The binder, an antibody Fv, covers a surface of the co-chaperonin GroES made mostly of loops, with a few residues contributed by strands.

The target sequence is: MAIRFEPLHNMVLIQPQEKQDMSKGGIIIPDAAQEKSQEGLIVAVGPGRLDKDGKREVMSIKVGDKVLFPKFGGVELKSGGIEYIIMPESQIMAKIVG

The starting heavy and light variable domains are: VH: QVQLQESGPGLVAPSQSLSITCTVSGFSLTSYTVNWVRQPPGKGLEWLGMILFLGATEYNSALKSRLSISKDNSKSQVFLKMNSLHTDDTARYYCARSVQDAMGYWGQGTTVTVSS VL: DIVLTQSPASLSASVGETVTITCRASGNIKKDLAWYQQKQGKSPQLLVYYASNLFDGVPSRFSGSGSGTQYSLKINSLQPDDFGSYYCQHDKKPPLTFGGGTKLEIK

Folding the sequences together gives this model.
């Protein structure tokens, strides 16, 4: 049985997406302002950080969201040959929509 | 046009500190990561560190205790400081702007000699 | 730290020959690898990013390939301007180390 990771607090679990190979006619990725960033898929989301009143803060990121995140942020995790990154939601730069 | 220009002291005594300024033009430091790389005479390239566009820094693990990278976005300048110099720190020092997560634009470099 | 081992360290070849330089990583770098050319007395210049994408202005006789821990730079039909040193560098995780370099000399 493969180990699964459940993020705690405000943490999110991301599966990074491979960059497009330009030699195969891929989409040109803009390099300004988003350099050293990476796209990924949210595969798990923590319950939210407890506030001073003991109430869970609402998470803005949900499972299935495609996000832009810092390439060198977070902590690498591995299970079943798959690489993941776990980081606080606050380090996510953007949801990718459309 | 994208340009980077390093300016350093030339000759520095051992145990002193090195300060190099990278002055950039043709792009904004708020939008791009800048790397520092050095090359001792007759030897290969050594990555020193980088400052990401939002200001976070990463350093060569072997040199981390002696290195500091900072920038002034309004002056279009990136700064490298290295403390406790040794003669092995003699090298040509480059700054380079990232493009597609690689170093696509390089300065001409500045030579620093550490000698008494 | 991820270590990049380049081979050969030096290489002699004639104009018109095809050469291949290799770069082996101590861990899986998932194509986060770049190749640089440095001519004597000049700054390095980017040739290839993400293992196989040619940087703008680089002649098509250069090509990069590889995945995982094994990567190569191939130079078809060497020109006089191609002699110099070649370096790989990874961008998988800091420190963003270079390989030891390959000096390509005219035979």
């Amino acid at each position: 049985m493969a180990i699964r990771f459940e993020p705690l607090h405000n943490m999110v679990l991301i599966q990074p997406q491979e960059k497009q190979d330009m030699s195969k006619g891929g989409i040109i990725i803009p390099d300004a302002a988003q350099e050293k960033s990476q796209e990924g898929l949210i595969v798990a989301v923590g319950p939210g950080r407890l506030d001073k009143d003991g109430k869970r803060e609402v998470m803005s990121i949900k499972v299935g969201d495609k996000v832009l995140f810092p390439k060198f942020g977070g902590v690498e995790l591995k299970s079943g040959g798959i690489e993941y990154i776990i980081m606080p939601e606050s380090q996510i730069m953007a949801k990718i929509v459309g | 046009q994208v340009q980077l220009q390093e300016s350093g002291p030339g000759l520095v005594a051992p145990s002193q500190s090195l300060s190099i300024t990278c002055t950039v033009s043709g792009f904004s430091l708020t939008s791009y990561t800048v790397n520092w790389v050095r090359q001792p005479p007759g030897k290969g390239l050594e990555w020193l560190g980088m400052i990401l566009f939002l200001g976070a820094t990463e350093y060569n693990s072997a040199l981390k205790s002696r290195l500091s990278i900072s920038k002034d976005n309004s002056k279009s300048q990136v700064f490298l400081k290295m403390n406790s110099l040794h003669t092995d720190d003699t090298a040509r020092y480059y700054c380079a702007r990232s493009v597609q997560d690689a170093m696509g634009y390089w300065g001409q470099g500045t030579t620093v000699t550490v000698s008494s | 730290d991820i270590v990049l081992t380049q081979s050969p360290a030096s290489l002699s070849a004639s104009v018109g020959e095809t050469v291949t330089i290799t770069c082996r990583a101590s861990g899986n770098i998932k194509k986060d690898l770049a190749w640089y050319q440095q001519k004597q007395g000049k700054s390095p210049q980017l040739l290839v990013y993400y293992a196989s994408n040619l940087f703008d202005g680089v002649p098509s006789r250069f090509s990069g390939s590889g995945s995982g821990t094994q990567y190569s730079l191939k130079i078809n039909s060497l020109q006089p301007d191609d002699f110099g040193s070649y370096y790989c560098q990874h961008d998988k995780k800091p420190p963003l180390t270079f390989g030891g370099g390959t000096k390509l000399e005219i035979k």

All structures and outcomes here are computational predictions, untested by experiment. Numbering is sequential along each chain, and binder residues are labelled heavy or light. Each step modifies the parent sequence, meaning the best design so far, and is compared with it.

Step 1 combines heavy p.Leu52Phe with light p.Asp32Asn, p.Tyr49Asn and p.Pro94Asp, after which predicted affinity for the target is reduced. Neither the starting design nor the variant settles into a reliable pose, so contacts cannot explain the difference. The starting design remains the parent sequence.

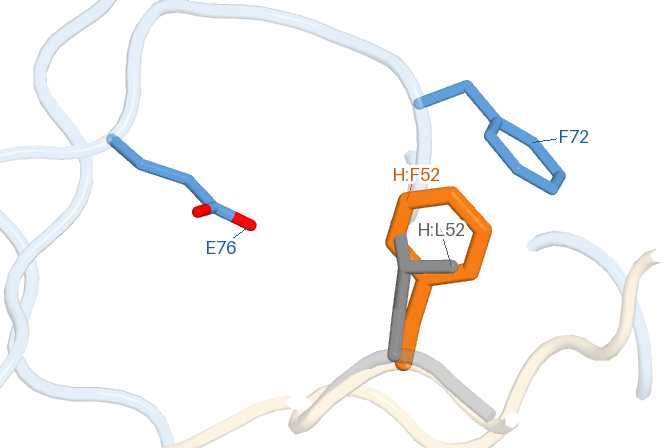
Heavy p.Leu52Phe with target Phe72 and Glu76, the old binder laid onto the new pose; close-ups show old side chains in gray, new ones in orange and target residues in blue. In every panel, a dashed line is a polar contact in that particular model; only those that persist from model to model count as bonds in the text.

Step 2 makes one replacement, light p.Lys30Tyr, which is estimated to boost binding greatly. The complex now has a well-defined pose, in which this CDR-L1 tyrosine lies against target Pro16, Gln17 and Glu18 and hydrogen bonds to target Glu83. A rigid ring with a polar tip plausibly anchors this patch better than a flexible lysine. The replacement is carried forward.

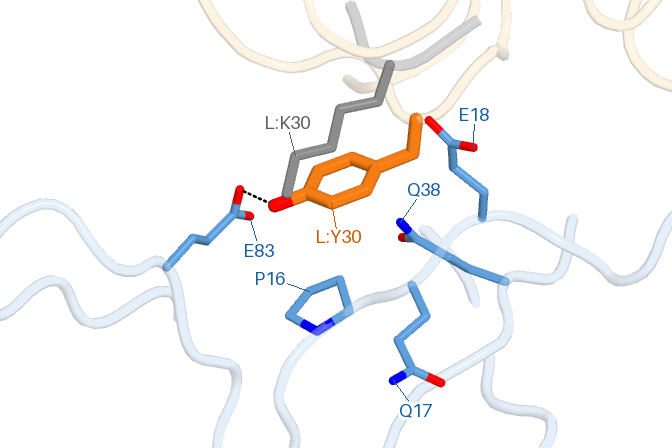
Light p.Lys30Tyr with target Pro16, Gln17, Glu18, Gln38 and Glu83.

In step 3, with heavy p.Ser31Asp and light p.Asp32Glu, p.Lys92Val and p.Lys93His, modelled binding gets much worse. In the parent sequence, light Asp32, Lys92 and Lys93 form salt bridges with target Lys71, Glu83 and Glu76, respectively, while heavy Ser31 shares a backbone hydrogen bond with target Ala33. The variant cannot be placed reliably and is dropped. Disturbed charge pairing may be responsible, but no replacement is isolated.

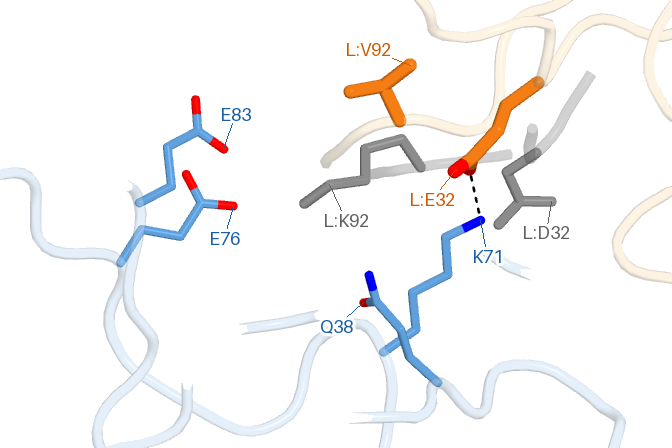
Light p.Asp32Glu and p.Lys92Val with target Gln38, Lys71, Glu76 and Glu83.

With heavy p.Tyr32Leu and p.Gln100Met and light p.Tyr30Phe and p.Tyr50Phe in step 4, the binder is predicted to bind far less tightly. Beforehand, heavy Tyr32 and Gln100 contact target Asp31, and light Tyr30 and Tyr50 hydrogen bond to target Glu83 and the target Lys19 backbone, respectively. Afterwards, no dependable pose remains. Phenylalanine lacks tyrosine's hydroxyl, which may matter at light position 30, although the other replacements could equally contribute. None is kept.

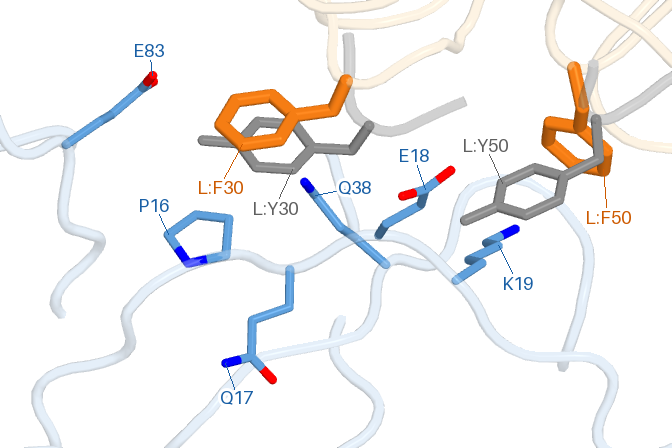
Light p.Tyr30Phe and p.Tyr50Phe with target Pro16 to Lys19, Gln38 and Glu83.

The step 5 variant, heavy p.Ser31Asp and p.Val99Leu with light p.Lys31Asn and p.Lys92Phe, gives a large predicted affinity loss. The replaced lysines form salt bridges with target Glu18 and Glu83, which neutral side chains cannot reproduce, and the new pose is uncertain. Shifting the binder toward negative charge may suit these acidic residues poorly. The parent sequence stands.

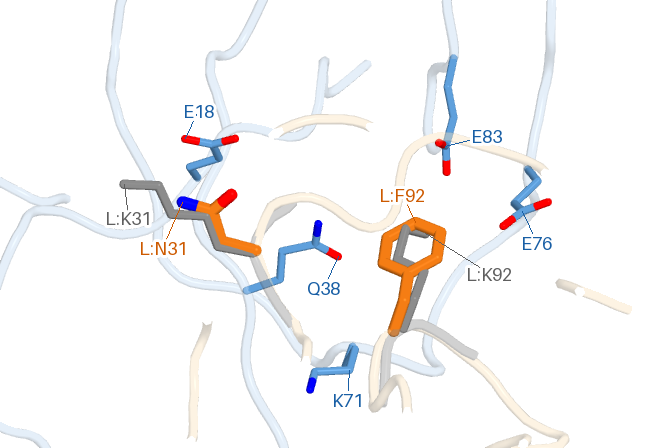
Light p.Lys92Phe and p.Lys31Asn, laid onto the earlier pose, with target Glu18, Gln38, Lys71, Glu76 and Glu83.

For step 6, heavy p.Leu54Gly with light p.Lys92Gln, tighter binding is computed. Light position 92, in CDR-L3, trades its salt bridge with target Glu83 for a hydrogen bond to target Gln38, so its charge appears dispensable. Heavy position 54 has no consistent contact before or after. Heavy Asp101 gains a hydrogen bond to the target Lys36 backbone, while heavy-chain contacts with target Ala33 and Gln34 are lost. Both replacements are kept, their separate contributions unknown.

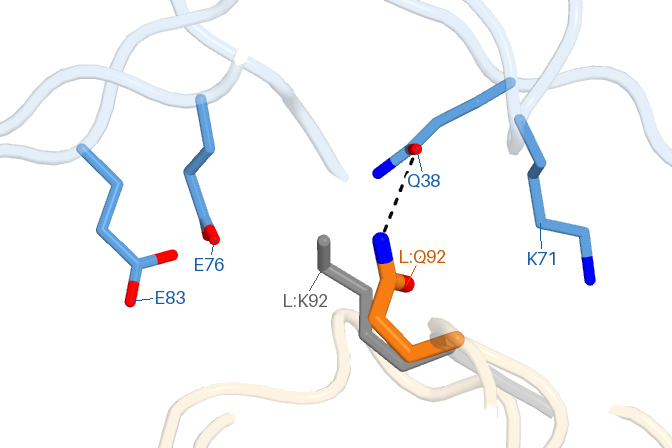
Light p.Lys92Gln with target Gln38, Lys71, Glu76 and Glu83.

After heavy p.Tyr32Val, p.Phe53Val and p.Gly54Ser and light p.Tyr50Ala in step 7, predicted affinity is improved. In CDR-H2, heavy Val53 rests against target Ala32, Ala33 and Gln34, whereas phenylalanine only grazes target Glu35. Heavy Val32 and Ser54 make marginal contact, and light Ala50 stays against target Lys19 without the tyrosine's hydrogen bond. Heavy Ser31 and Gln100 gain hydrogen bonds to the target backbone, and heavy Asp101 now forms a salt bridge with target Lys36. Removing bulky rings may let the target loop sit closer. The whole set enters the parent sequence.

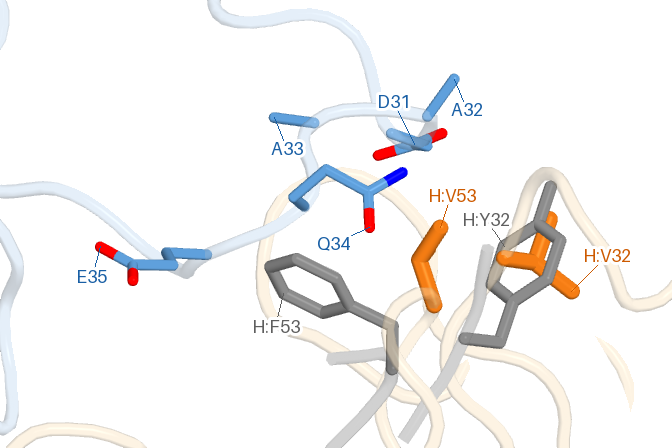
Heavy p.Phe53Val and p.Tyr32Val with target Asp31 to Glu35.

Step 8, heavy p.Ser31Arg with light p.Asp32Arg, is estimated to diminish binding sharply. Light Asp32 pairs with target Lys19 and Lys71, and arginine instead puts a positive charge beside them. Repulsion is a likely cause, despite a new hydrogen bond to the target Ser37 backbone. Heavy position 31 also loses its backbone hydrogen bond with target Ala32. Both replacements are discarded.

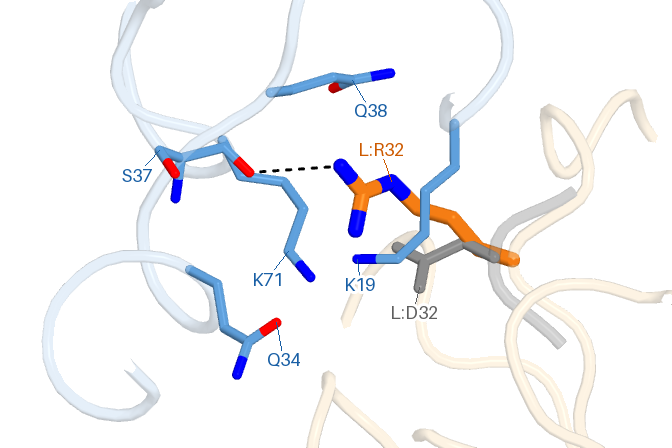
Light p.Asp32Arg with target Lys19, Gln34, Ser37, Gln38 and Lys71.

When step 9 restores starting residues through heavy p.Val32Tyr, p.Val53Phe and p.Ser54Leu and light p.Tyr30Lys, predicted binding gets much worse. Light Lys30 forms a salt bridge with target Glu83 but lacks the tyrosine's contact with target Gln17. Packing at heavy position 53 shifts from target Ala32 and Ala33 toward target Glu35, and heavy Ser31, light Gly68 and light Gln92 lose hydrogen bonds. The fit of both chains may suffer, and the parent sequence is retained.

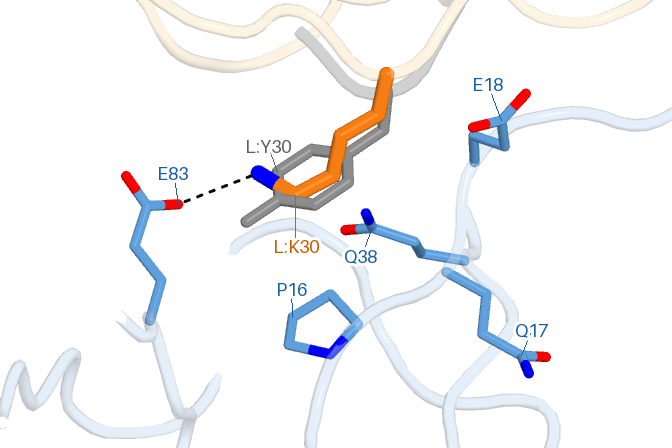
Light p.Tyr30Lys with target Pro16, Gln17, Glu18, Gln38 and Glu83.

With heavy p.Met50Arg and p.Arg97Lys and light p.Tyr30Ser and p.Tyr49Ser in step 10, the binder is expected to hold the target far less tightly. The variant has no reliable pose and is set aside. Serine probably cannot replace the broad packing of light Tyr30, and arginine adds positive charge where heavy Met50 meets target Lys36 and Phe72. The other replaced residues have only glancing contacts in the parent sequence.

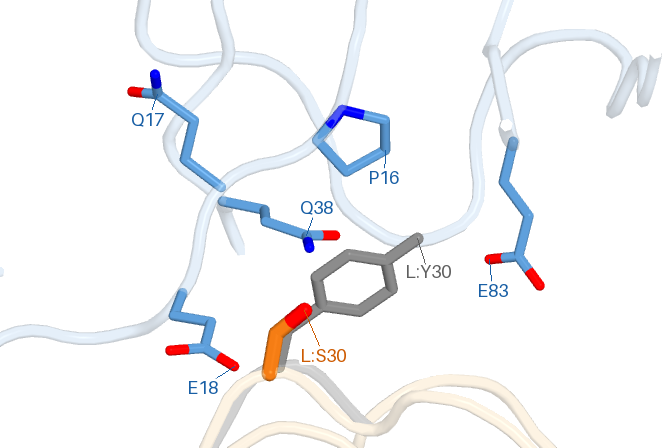
Light p.Tyr30Ser, laid onto the earlier pose, with target Pro16, Gln17, Glu18, Gln38 and Glu83.

The step 11 variant, light p.Ala50Ser, p.Ser52His, p.Asn53Ala and p.Pro94Tyr, shows a large loss of predicted affinity. Light Asn53, in CDR-L2, lies against target Met22 and hydrogen bonds to its backbone, while alanine does neither. The other replaced positions keep their partners, but heavy Leu52 and Asp101 lose interactions with target Lys36, as heavy Met50 does with target Phe72. The cost may therefore extend beyond the missing amide. Nothing is carried forward.

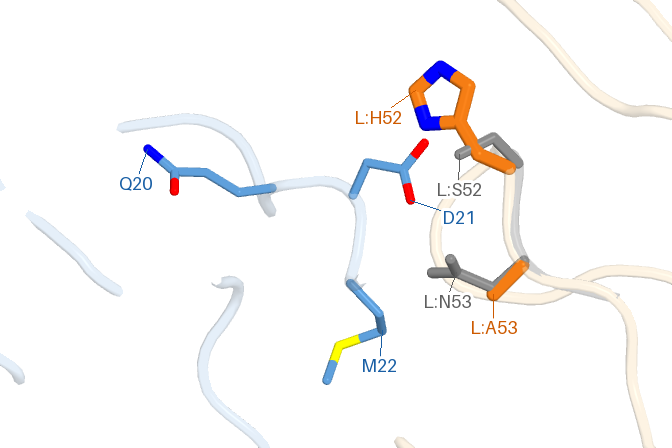
Light p.Asn53Ala and p.Ser52His with target Gln20, Asp21 and Met22.

For step 12, heavy p.Val53Phe and p.Asp101Ser with light p.Tyr30Asn and p.Asn53Leu, much weaker binding is computed. Heavy Asp101, in CDR-H3, forms salt bridges with target Lys19, Lys36 and Lys71, and serine removes that charge. The light Tyr30 ring, light Asn53 amide and compact heavy Val53 go at the same time. With the new pose unresolved, the loss cannot be apportioned, and the parent sequence stays.

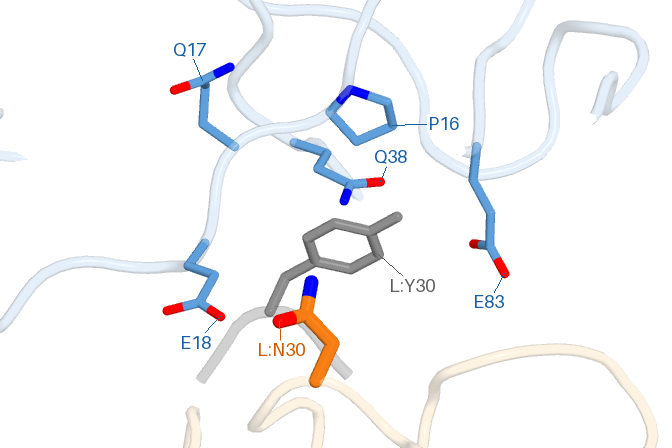
Light p.Tyr30Asn with target Pro16, Gln17, Glu18, Gln38 and Glu83.

After heavy p.Glu58Gly and light p.Asp91Lys in step 13, predicted affinity is greatly reduced. Light Asp91 pairs with target Lys36 and Lys71. Lysine keeps the backbone hydrogen bond to target Lys71 but pairs with target Glu35 instead, and heavy Met50 and Val53 lose packing. Because heavy Glu58 only brushes target Phe72, the charge reversal seems the likelier cause. Neither replacement is kept.

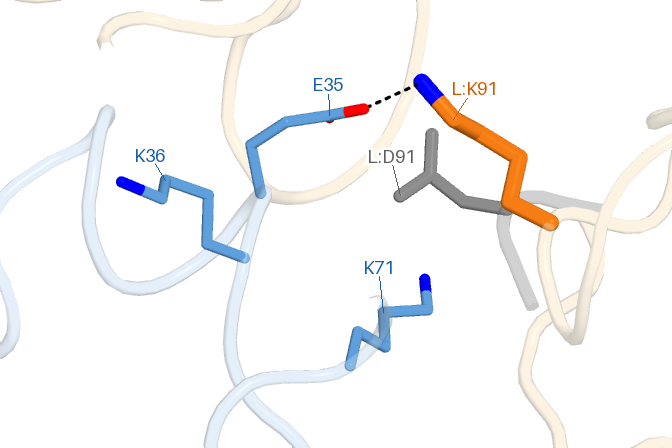
Light p.Asp91Lys with target Glu35, Lys36 and Lys71.

Step 14, heavy p.Ser54Thr alone, is estimated to diminish binding. Serine makes faint contact with target Gln34, and threonine has no stable contact. Despite gains elsewhere, heavy Ser31 loses its backbone hydrogen bond with target Ala32, and heavy Val53 separates from target Ala32 and Ala33. The added methyl group may disturb how neighbouring residues meet this loop, and serine remains.

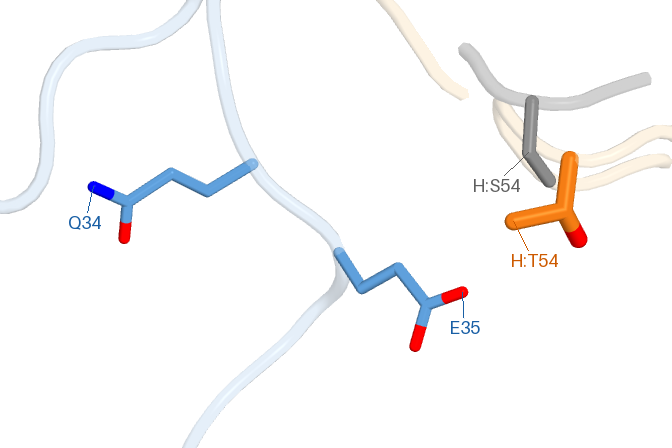
Heavy p.Ser54Thr with target Gln34 and Glu35.

In step 15, with heavy p.Met50Leu and p.Ser98Thr, modelled binding gets worse. Methionine sits against target Lys36 and Phe72, which the shorter, branched leucine scarcely reaches. Heavy position 98 stays peripheral, while heavy Val53 loses its packing against the target loop. Reduced reach is a plausible explanation, although the threonine may contribute. The parent sequence is unchanged.

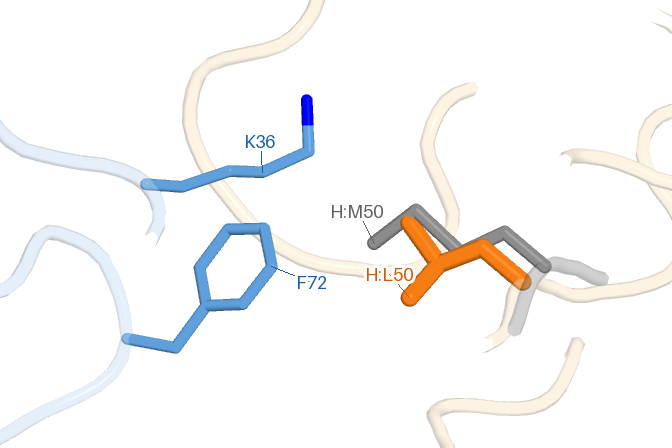
Heavy p.Met50Leu with target Lys36 and Phe72.

The best design overall comes from step 7 and is predicted to bind far better than the start, with a confidently modelled interface. It carries heavy p.Tyr32Val, p.Phe53Val and p.Leu54Ser and light p.Lys30Tyr, p.Tyr50Ala and p.Lys92Gln.

Its sequence is: VH: QVQLQESGPGLVAPSQSLSITCTVSGFSLTSVTVNWVRQPPGKGLEWLGMILVSGATEYNSALKSRLSISKDNSKSQVFLKMNSLHTDDTARYYCARSVQDAMGYWGQGTTVTVSS VL: DIVLTQSPASLSASVGETVTITCRASGNIYKDLAWYQQKQGKSPQLLVYAASNLFDGVPSRFSGSGSGTQYSLKINSLQPDDFGSYYCQHDQKPPLTFGGGTKLEIK

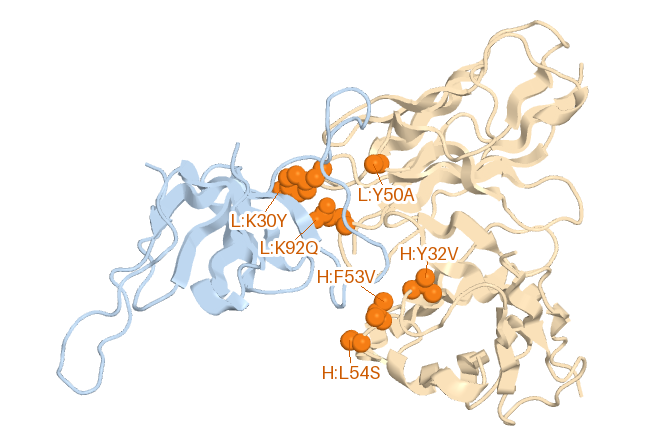
The final complex, with the target in pale blue, the binder in pale orange and side chains that differ from the start as orange spheres.

Against this surface, the predictions favor tyrosine at light position 30, spanning target Pro16 to Glu18 and reaching target Glu83. This is the only gain traced to a single replacement. They also favor acidic side chains at light positions 32 and 91 and heavy position 101, facing the cluster of target Lys19, Lys36 and Lys71, with light Lys31 and Lys93 meeting target Glu18 and Glu76. Amides at light positions 53 and 92 supply hydrogen bonds to the target Met22 backbone and target Gln38.

On the heavy chain, the predictions favor a long, flexible methionine at position 50 against target Lys36 and Phe72, and compact residues at positions 31, 53 and 54 along target Ala32 to Gln34. Most of these preferences are inferred from grouped replacements. The changes to avoid, by the same predictions, are positive charge facing the target lysines, loss of light Tyr30 or Asn53, and added bulk at heavy positions 53 and 54.